# Mutations in a nanobody designed against the bacterial UPF0301 protein E2O60_01860

Target sequence: MTEDKANLVDKCLIATPAIKDPLFASSLVYICEHSKDGTMGLVVNHQTSQTLEDIFIQLDIECLDEAIKQQPVFIGGPVQLEQGFVLHTTTENWQKSAEISPGIHLTSSMDILQAIADNKGPEDYLVILGFSGWAAGQLESELQQNSWLTSASGAELLFHKQPGDKWQMAFDTLGFDISMLSPVSGNA

Starting nanobody, numbered sequentially along the chain: QVQLQESGGGLVQAGGSLRLSCAASGITISSVDAAWYRQTPGKQRERIAIIRKDGSINYVDSVKGRFTISRDDAKNTMYLQMNSLIPEDTAVYYCNLIRNFKVFDYNFWGRGTQVTVSS

The predicted pose of the binder on its target:
């Protein structure tokens, strides 16, 4: 049995107009894990009302850098909102960390947040709460229903300073017009 | 959506046996770690047995030799065979499935089933 060509790790999902769920509407989702048993991803373009200052206060972390304290916190999806992640570019040895692709890492341990607070963190990062999960076969079905388009990722896209531009940036890499997608799909 | 349903609890005399079952839907039990927890009033929930997806099994000392965890992949069901029960085994028993991701674990919990061991 040959390995399926649809390995989506390190790809982005671009929400189409068929997506009606308010959390995922106009979302760009970075896929961190993908297997026959399901998929885990992080929305990278939807900010919460929180900043890093709020996170540092909750975790009793001192930070004196006003620019760092003002950094946004993103919502990665509706699952397990108390679970935090840092998507980032550093190769430092963090306690609970994995390389998703060359130069793109995901860390869930507190040490990276302390490093960020001390202005010793990664050059590029997103602090994210919660994640997006798909059961076995669920993402594949949603792709067949044209709920998502897939695109390449990359640090330039993921860490773009204007989160509101990320969806369009990813879509532009595909080389076609959004109007080519059927607006009559499903109960959208 | 993942659902876990425990069964097989109840009242039993000390020295007796019970077999707990945890039927899973929405998740393949052989692709995750599976565990039994128990909780007595006023105490934290305690993991007592685990069978990992690679098949390795661990027990806490208080149940070793008396309890056996197993799973049936065809029925998508985990079991806990409990022998030589003592009153200290009285607790609510919970099924737990653990999806391991690279940097975190996601836990699923059943509603629990009461086991009462009378002296």
């Amino acid at each position: 049995m040959t390995e399926d060509k649809a390995n989506l790790v390190d790809k982005c999902l671009i929400a189409t107009p068929a997506i009606k769920d308010p959390l995922f509407a106009s979302s760009l989702v970075y896929i961190c894990e993908h297997s026959k048993d399901g998929t885990m991803g992080l929305v990278v373009n939807h900010q919460t009302s929180q900043t890093l200052e709020d996170i540092f206060i909750q975790l009793d972390i001192e930070c004196l850098d006003e620019a760092i304290k003002q950094q946004p916190v993103f919502i990665g999806g509706p699952v397990q909102l108390e679970q935090g992640f840092v998507l980032h570019t550093t190769t430092e040895n963090w306690q609970k960390s994995a390389e998703i692709s060359p130069g793109i890492h995901l860390t869930s341990s507190m040490d990276i947040l302390q490093a960020i607070a001390d202005n010793k963190g990664p050059e590029d990062y997103l602090v994210i709460l919660g994640f997006s999960g798909w059961a076995a076969g669920q993402l594949e079905s949603e792709l067949q229903q044209n709920s998502w388009l897939t695109s390449a990722s990359g640090a330039e896209l993921l860490f773009h300073k204007q989160p509101g531009d990320k969806w369009q940036m990813a879509f532009d890499t595909l080389g076609f017009d959004i109007s080519m997608l059927s607006p009559v799909s499903g109960n959208a | 959506q993942v659902q876990l349903q425990e069964s097989g609890g109840g009242l039993v005399q000390a020295g007796g046996s019970l077999r707990l079952s945890c039927a899973a839907s929405g998740i393949t039990i052989s692709s995750v770690d599976a565990a039994w927890y128990r909780q007595t009033p006023g105490k934290q929930r305690e993991r007592i047995a685990i069978i990992r997806k690679d098949g390795s099994i661990n027990y806490v000392d208080s149940v070793k030799g008396r309890f056996t965890i197993s799973r049936d992949d065809a029925k998508n069901t985990m079991y806990l065979q409990m022998n030589s029960l003592i009153p200290e085994d009285t607790a609510v028993y919970y099924c737990n499935l653990i999806r391991n991701f690279k940097v975190f674990d996601y836990n699923f919990w059943g509603r629990g089933t009461q086991v009462t061991v009378s002296s």

All structures and binding effects described here are computational predictions rather than measurements.

## p.Val103Trp

The predicted effect of p.Val103Trp is a large reduction in target engagement relative to the starting design, the initial baseline. Val103, in the binder's CDR3, lies against target Phe85, Lys96, Ser97, Ala98, Leu106 and Ser108, and its backbone hydrogen-bonds to Ser108. With tryptophan, no reliable bound structure emerges, possibly because the rigid indole is too bulky for this site.

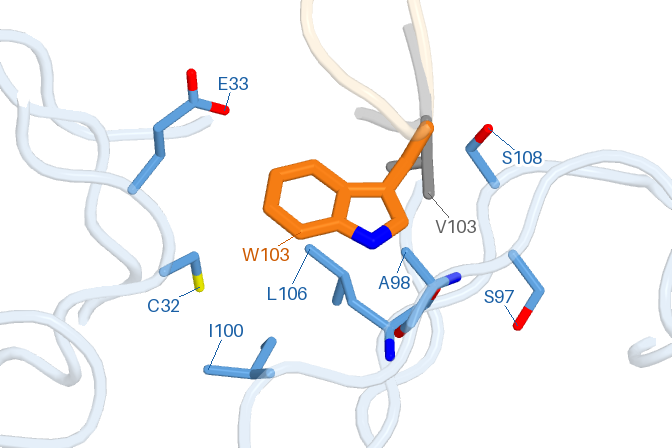
The p.Val103Trp site, with the old side chain in gray, the new in orange, and target residues including Ala98, Leu106 and Ser108 in blue. Only one of the repeated predictions is pictured each time, with dashes for its possible hydrogen bonds; the discussion ignores those that don't recur across predictions.

## p.Arg99Asn/p.Asp105Tyr

The CDR3 pair p.Arg99Asn/p.Asp105Tyr is predicted to hurt binding severely. In the baseline, Arg99 only grazes target Asp37, as Asp105 does target Gln80. The variant cannot be placed confidently on the target. Such marginal contacts do not explain the loss, and neither mutation can be singled out.

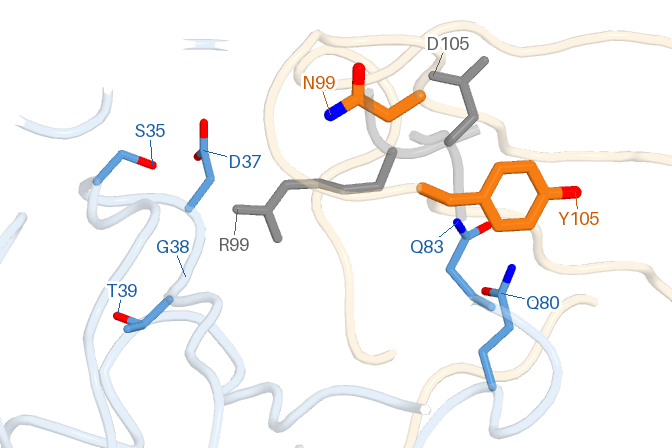
The p.Arg99Asn/p.Asp105Tyr variant laid onto the baseline pose, with target Asp37, Gly38, Gln80 and Gln83.

## p.Phe104Ile

With p.Phe104Ile introduced, modelled affinity rises, and the variant becomes the baseline. Binder Phe104 rests on target Met40, Gln83, Phe85 and Phe131. Isoleucine keeps only Gln83 and Phe85, and binder Phe101 also loses contact with Phe131. However, the backbones of binder Asp105 and Asn107 now hydrogen-bond to target Gln80. A smaller hydrophobic side chain may let the loop settle into a better position.

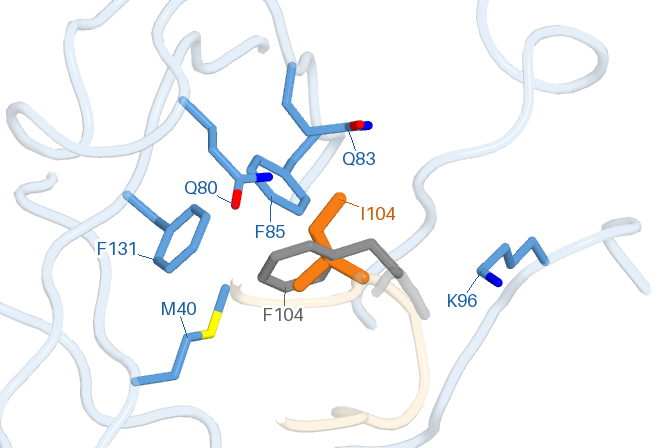
The p.Phe104Ile site with target Met40, Gln83, Phe85 and Phe131.

## p.Tyr106Met

What p.Tyr106Met produces is much weaker predicted binding. The binder's Tyr106, in CDR3, covers target Val79, Phe131 and Gly133, whereas methionine leaves the binding mode uncertain. Its flexible thioether may be a poor substitute for a broad, flat group on this surface. The baseline keeps tyrosine.

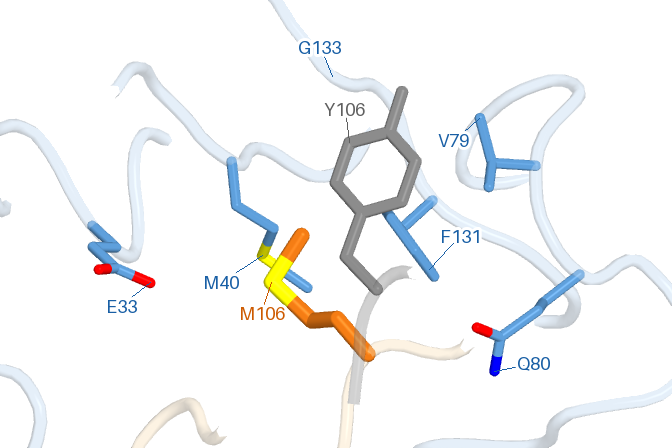
The p.Tyr106Met site with target Val79, Phe131 and Gly133.

## p.Thr28Pro/p.Arg99Gln

For the p.Thr28Pro/p.Arg99Gln variant, computed affinity rises, and both mutations are carried forward. In the binder's CDR1, Thr28 has no persistent target contact, while proline sits against target Ala136. Binder Arg99 by now leans on target Asp37 and hydrogen-bonds to its backbone. Glutamine keeps that bond and adds one to the backbone of target Trp134, as suits an amide able to both donate and accept.

Elsewhere, binder Ile27 meets target Ala135, binder Ser31 meets target Asp37, and Lys53 of CDR2 forms a salt bridge with that aspartate. The backbone bonds to target Gln80 disappear. The gain may reflect this recruitment of CDR1 and CDR2, but it cannot be assigned to either mutation alone.

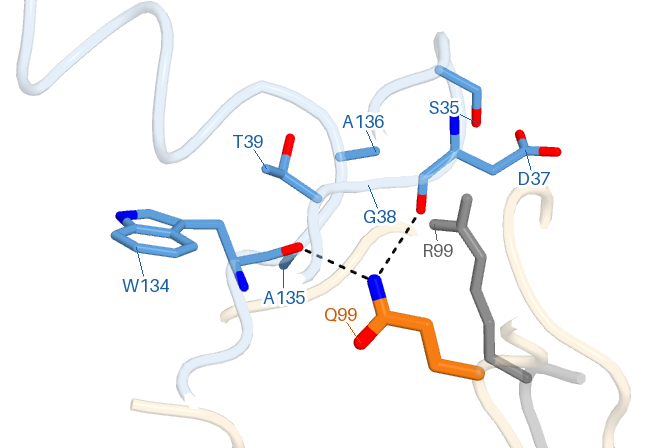
The p.Arg99Gln site with target Asp37, Trp134, Ala135 and Ala136.

## p.Tyr106Arg

Predicted target engagement improves with p.Tyr106Arg, which joins the baseline. Arginine preserves the binder tyrosine's contacts with target Val79, Phe131 and Gly133 and adds a hydrogen bond to the Gly133 backbone. Its flat guanidinium group plausibly supplies both the coverage of a ring and a well-placed donor, neither of which methionine offers.

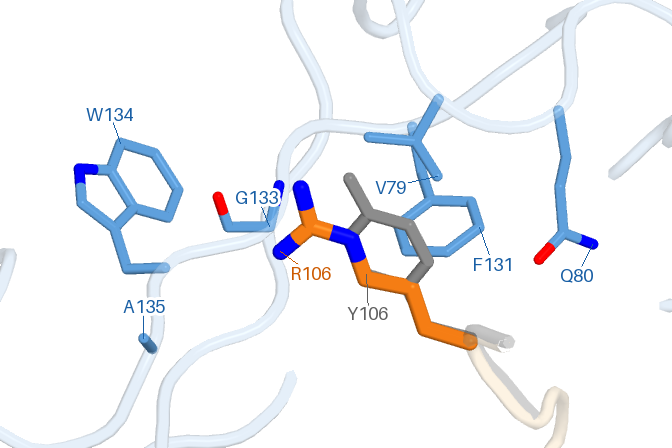
The p.Tyr106Arg site with target Val79, Phe131 and Gly133.

## p.Asp105Arg

The mutation p.Asp105Arg is expected to hurt binding and is not retained. Binder Asp105 only brushes target Gln80. With arginine, the backbone at this position hydrogen-bonds to Gln80, and binder Val103 gains contact with target Ser108. These additions do not explain the decline, although placing another positive charge beside binder Arg106 may be unfavorable.

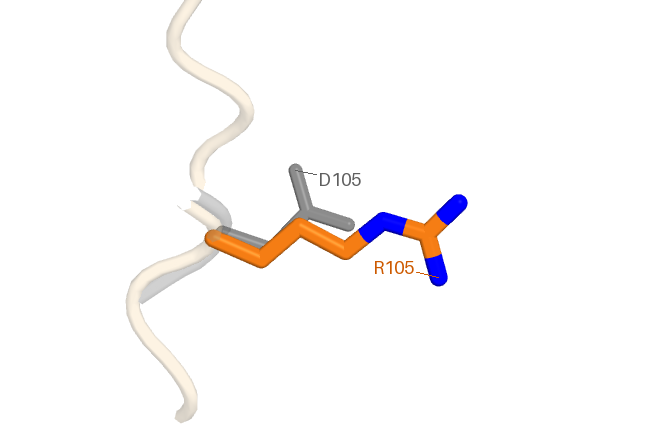
The p.Asp105Arg site, with no target residue near enough to be drawn.

## p.Arg106Thr

With p.Arg106Thr introduced, predicted affinity falls sharply. Binder Arg106 lies across target Val79, Phe131 and Gly133, whereas threonine makes only glancing contact with Val79, Gln80 and Phe131 and loses the bond to the Gly133 backbone. It appears too short to span the patch, so arginine stays.

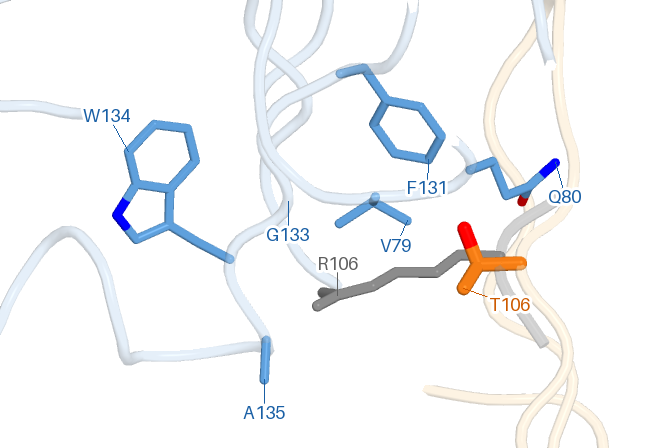
The p.Arg106Thr site with target Val79, Gln80, Phe131 and Gly133.

## p.Phe101Leu

What p.Phe101Leu produces is far weaker modelled binding, and the baseline stands. Phe101, in the binder's CDR3, nestles against target Glu33, Thr39, Met40 and Phe131. Leucine gives no dependable complex. Since it too is hydrophobic, the site probably needs the size or flat aromatic face of the ring.

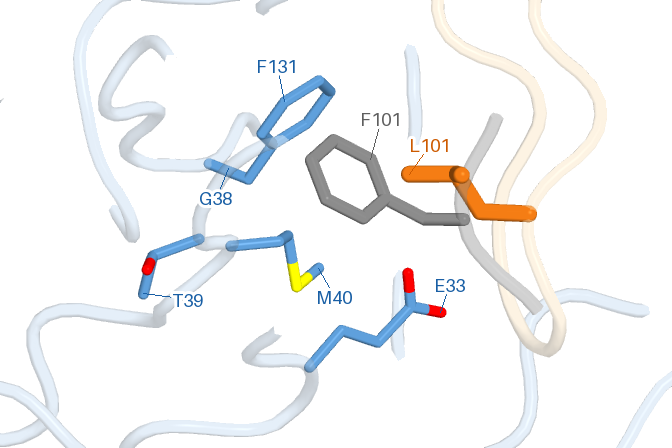
The p.Phe101Leu site with target Glu33, Thr39, Met40 and Phe131.

## p.Lys102Gln

For the p.Lys102Gln variant, predicted affinity stays about level, and lysine is kept. Either residue at this CDR3 position touches target Ala98 and hydrogen-bonds through its own backbone to target Glu33, while binder Val103 picks up target Lys96 in the variant. A main-chain bond does not require a charged side chain, which probably explains the tolerance.

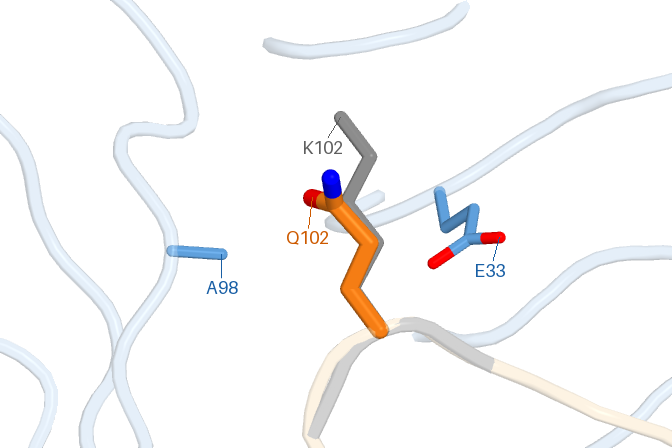
The p.Lys102Gln site with target Glu33 and Ala98.

## p.Val103Met

Computed target engagement improves with p.Val103Met, which enters the baseline. Like valine, the binder's methionine contacts target Ser97, Ala98 and Leu106. It gives up Phe85 and the backbone bond to Ser108, but lies along Lys96, Thr107 and Ser108. Binder Ile104 also gains contact with target Gln80. A longer, pliable side chain seems to fill this strand surface more fully than valine, without the bulk of tryptophan.

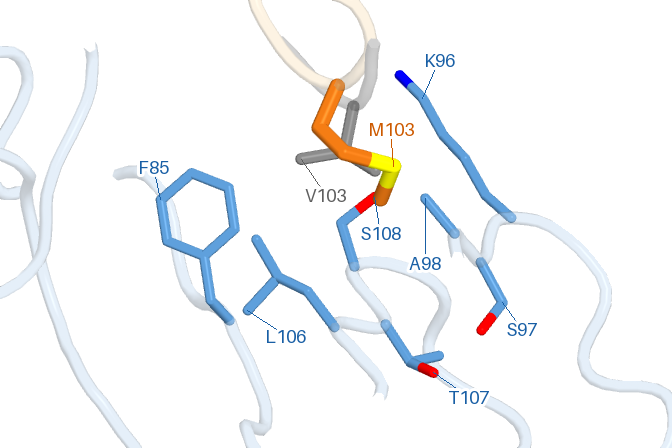
The p.Val103Met site with target Lys96, Ala98, Leu106, Thr107 and Ser108.

## p.Met103Leu

The mutation p.Met103Leu leaves predicted binding essentially unchanged, so methionine remains. The binder's leucine touches the same target stretches, Lys96 to Ala98 and Leu106 to Ser108, and adds a hydrogen bond from its backbone to Lys96 without evident benefit. The site appears to favor a medium-sized nonpolar side chain rather than sulfur specifically.

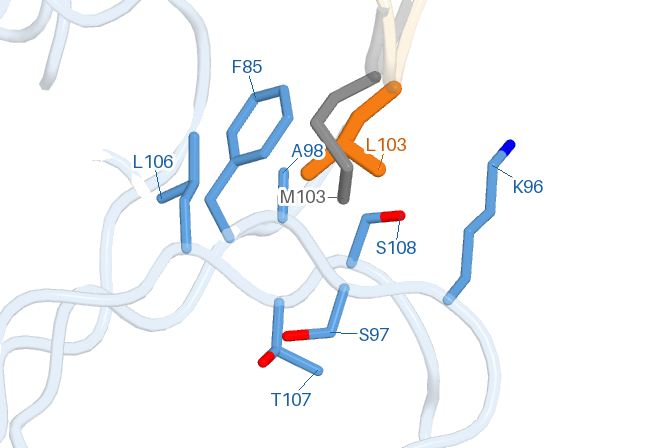
The p.Met103Leu site with target Lys96, Ala98, Leu106 and Ser108.

## p.Ile104Phe

With the reversion p.Ile104Phe introduced, expected affinity falls steeply, and isoleucine is retained. Binder Ile104 now contacts target Met40, Gln80, Gln83, Phe85 and Phe131, but restoring phenylalanine yields no convincing bound arrangement. The starting design does accommodate this ring, so the intervening mutations may have left less room for it.

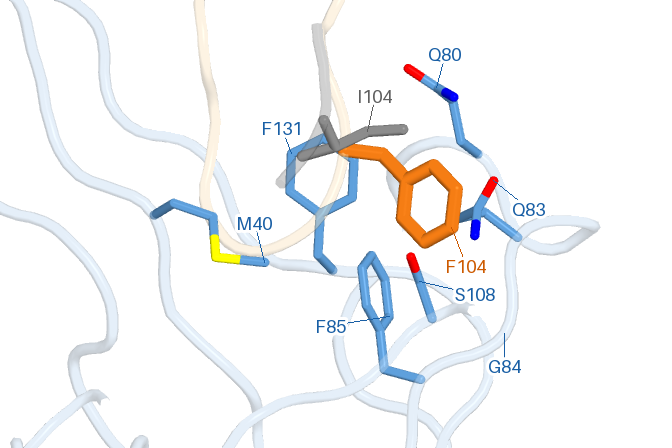
The p.Ile104Phe variant laid onto the baseline pose, with target Met40, Gln83, Phe85 and Phe131.

## p.Lys102Tyr/p.Met103His

What p.Lys102Tyr/p.Met103His produces is much weaker predicted binding, and neither mutation is kept. In the baseline, the backbone of binder Lys102 bonds to target Glu33, and binder Met103 fills the surface around target Ala98 and Leu106. The variant has no well-defined placement. A polar imidazole may suit that surface poorly, but the tyrosine could equally be responsible.

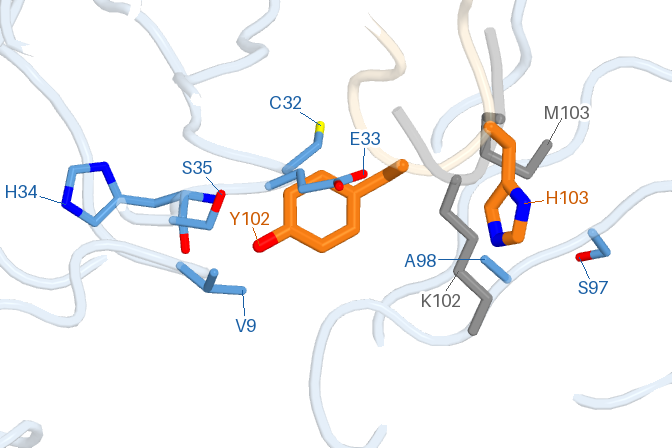
The p.Lys102Tyr/p.Met103His variant laid onto the baseline pose, with target Glu33, His34, Ser97 and Ala98.

## p.Asp105Arg on the Met103 baseline

For p.Asp105Arg in this background, modelled affinity again falls, and aspartate stays. Both residues scarcely reach target Gln80, and the only added contact is between binder Lys53 and target Asp37. The contacts again leave the loss unexplained, which suggests an indirect effect on loop conformation or charge balance.

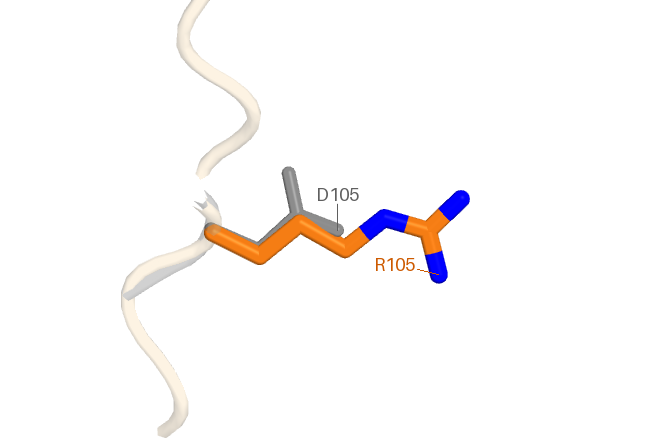
The p.Asp105Arg site on the Met103 baseline, with no target residue within drawing range.

## The resulting design and what the target favors

The best design carries p.Thr28Pro/p.Arg99Gln/p.Val103Met/p.Phe104Ile/p.Tyr106Arg. It is predicted to bind far better than the starting nanobody, through a confidently modelled interface.

Final sequence: QVQLQESGGGLVQAGGSLRLSCAASGIPISSVDAAWYRQTPGKQRERIAIIRKDGSINYVDSVKGRFTISRDDAKNTMYLQMNSLIPEDTAVYYCNLIQNFKMIDRNFWGRGTQVTVSS

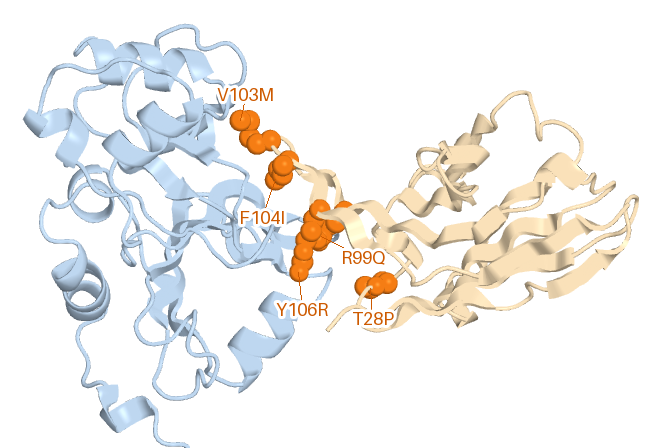
The final complex, with the target in pale blue, the binder in pale orange, and side chains that differ from the start as orange spheres.

The predictions favor an interface carried mainly by the binder's CDR3. Position 101 calls for phenylalanine against target Met40 and Phe131. Position 103 suits methionine or leucine on the strands bearing target Ala98 and Leu106, and position 104 suits the compact isoleucine near target Gln83 and Phe85. At position 106, arginine both covers target Val79 and Phe131 and reaches the Gly133 backbone. Position 102 bonds through its main chain and accepts lysine or glutamine. Binder Pro28 and Gln99 are favored as a pair, contacting target Ala136 and the backbones of Asp37 and Trp134, with support from binder Ile27, Ser31 and Lys53.

The predictions argue against leucine at binder position 101, tryptophan at 103, a return to phenylalanine at 104, and methionine or threonine at 106. They also disfavor arginine in place of Asp105, even though that residue lies almost clear of the target.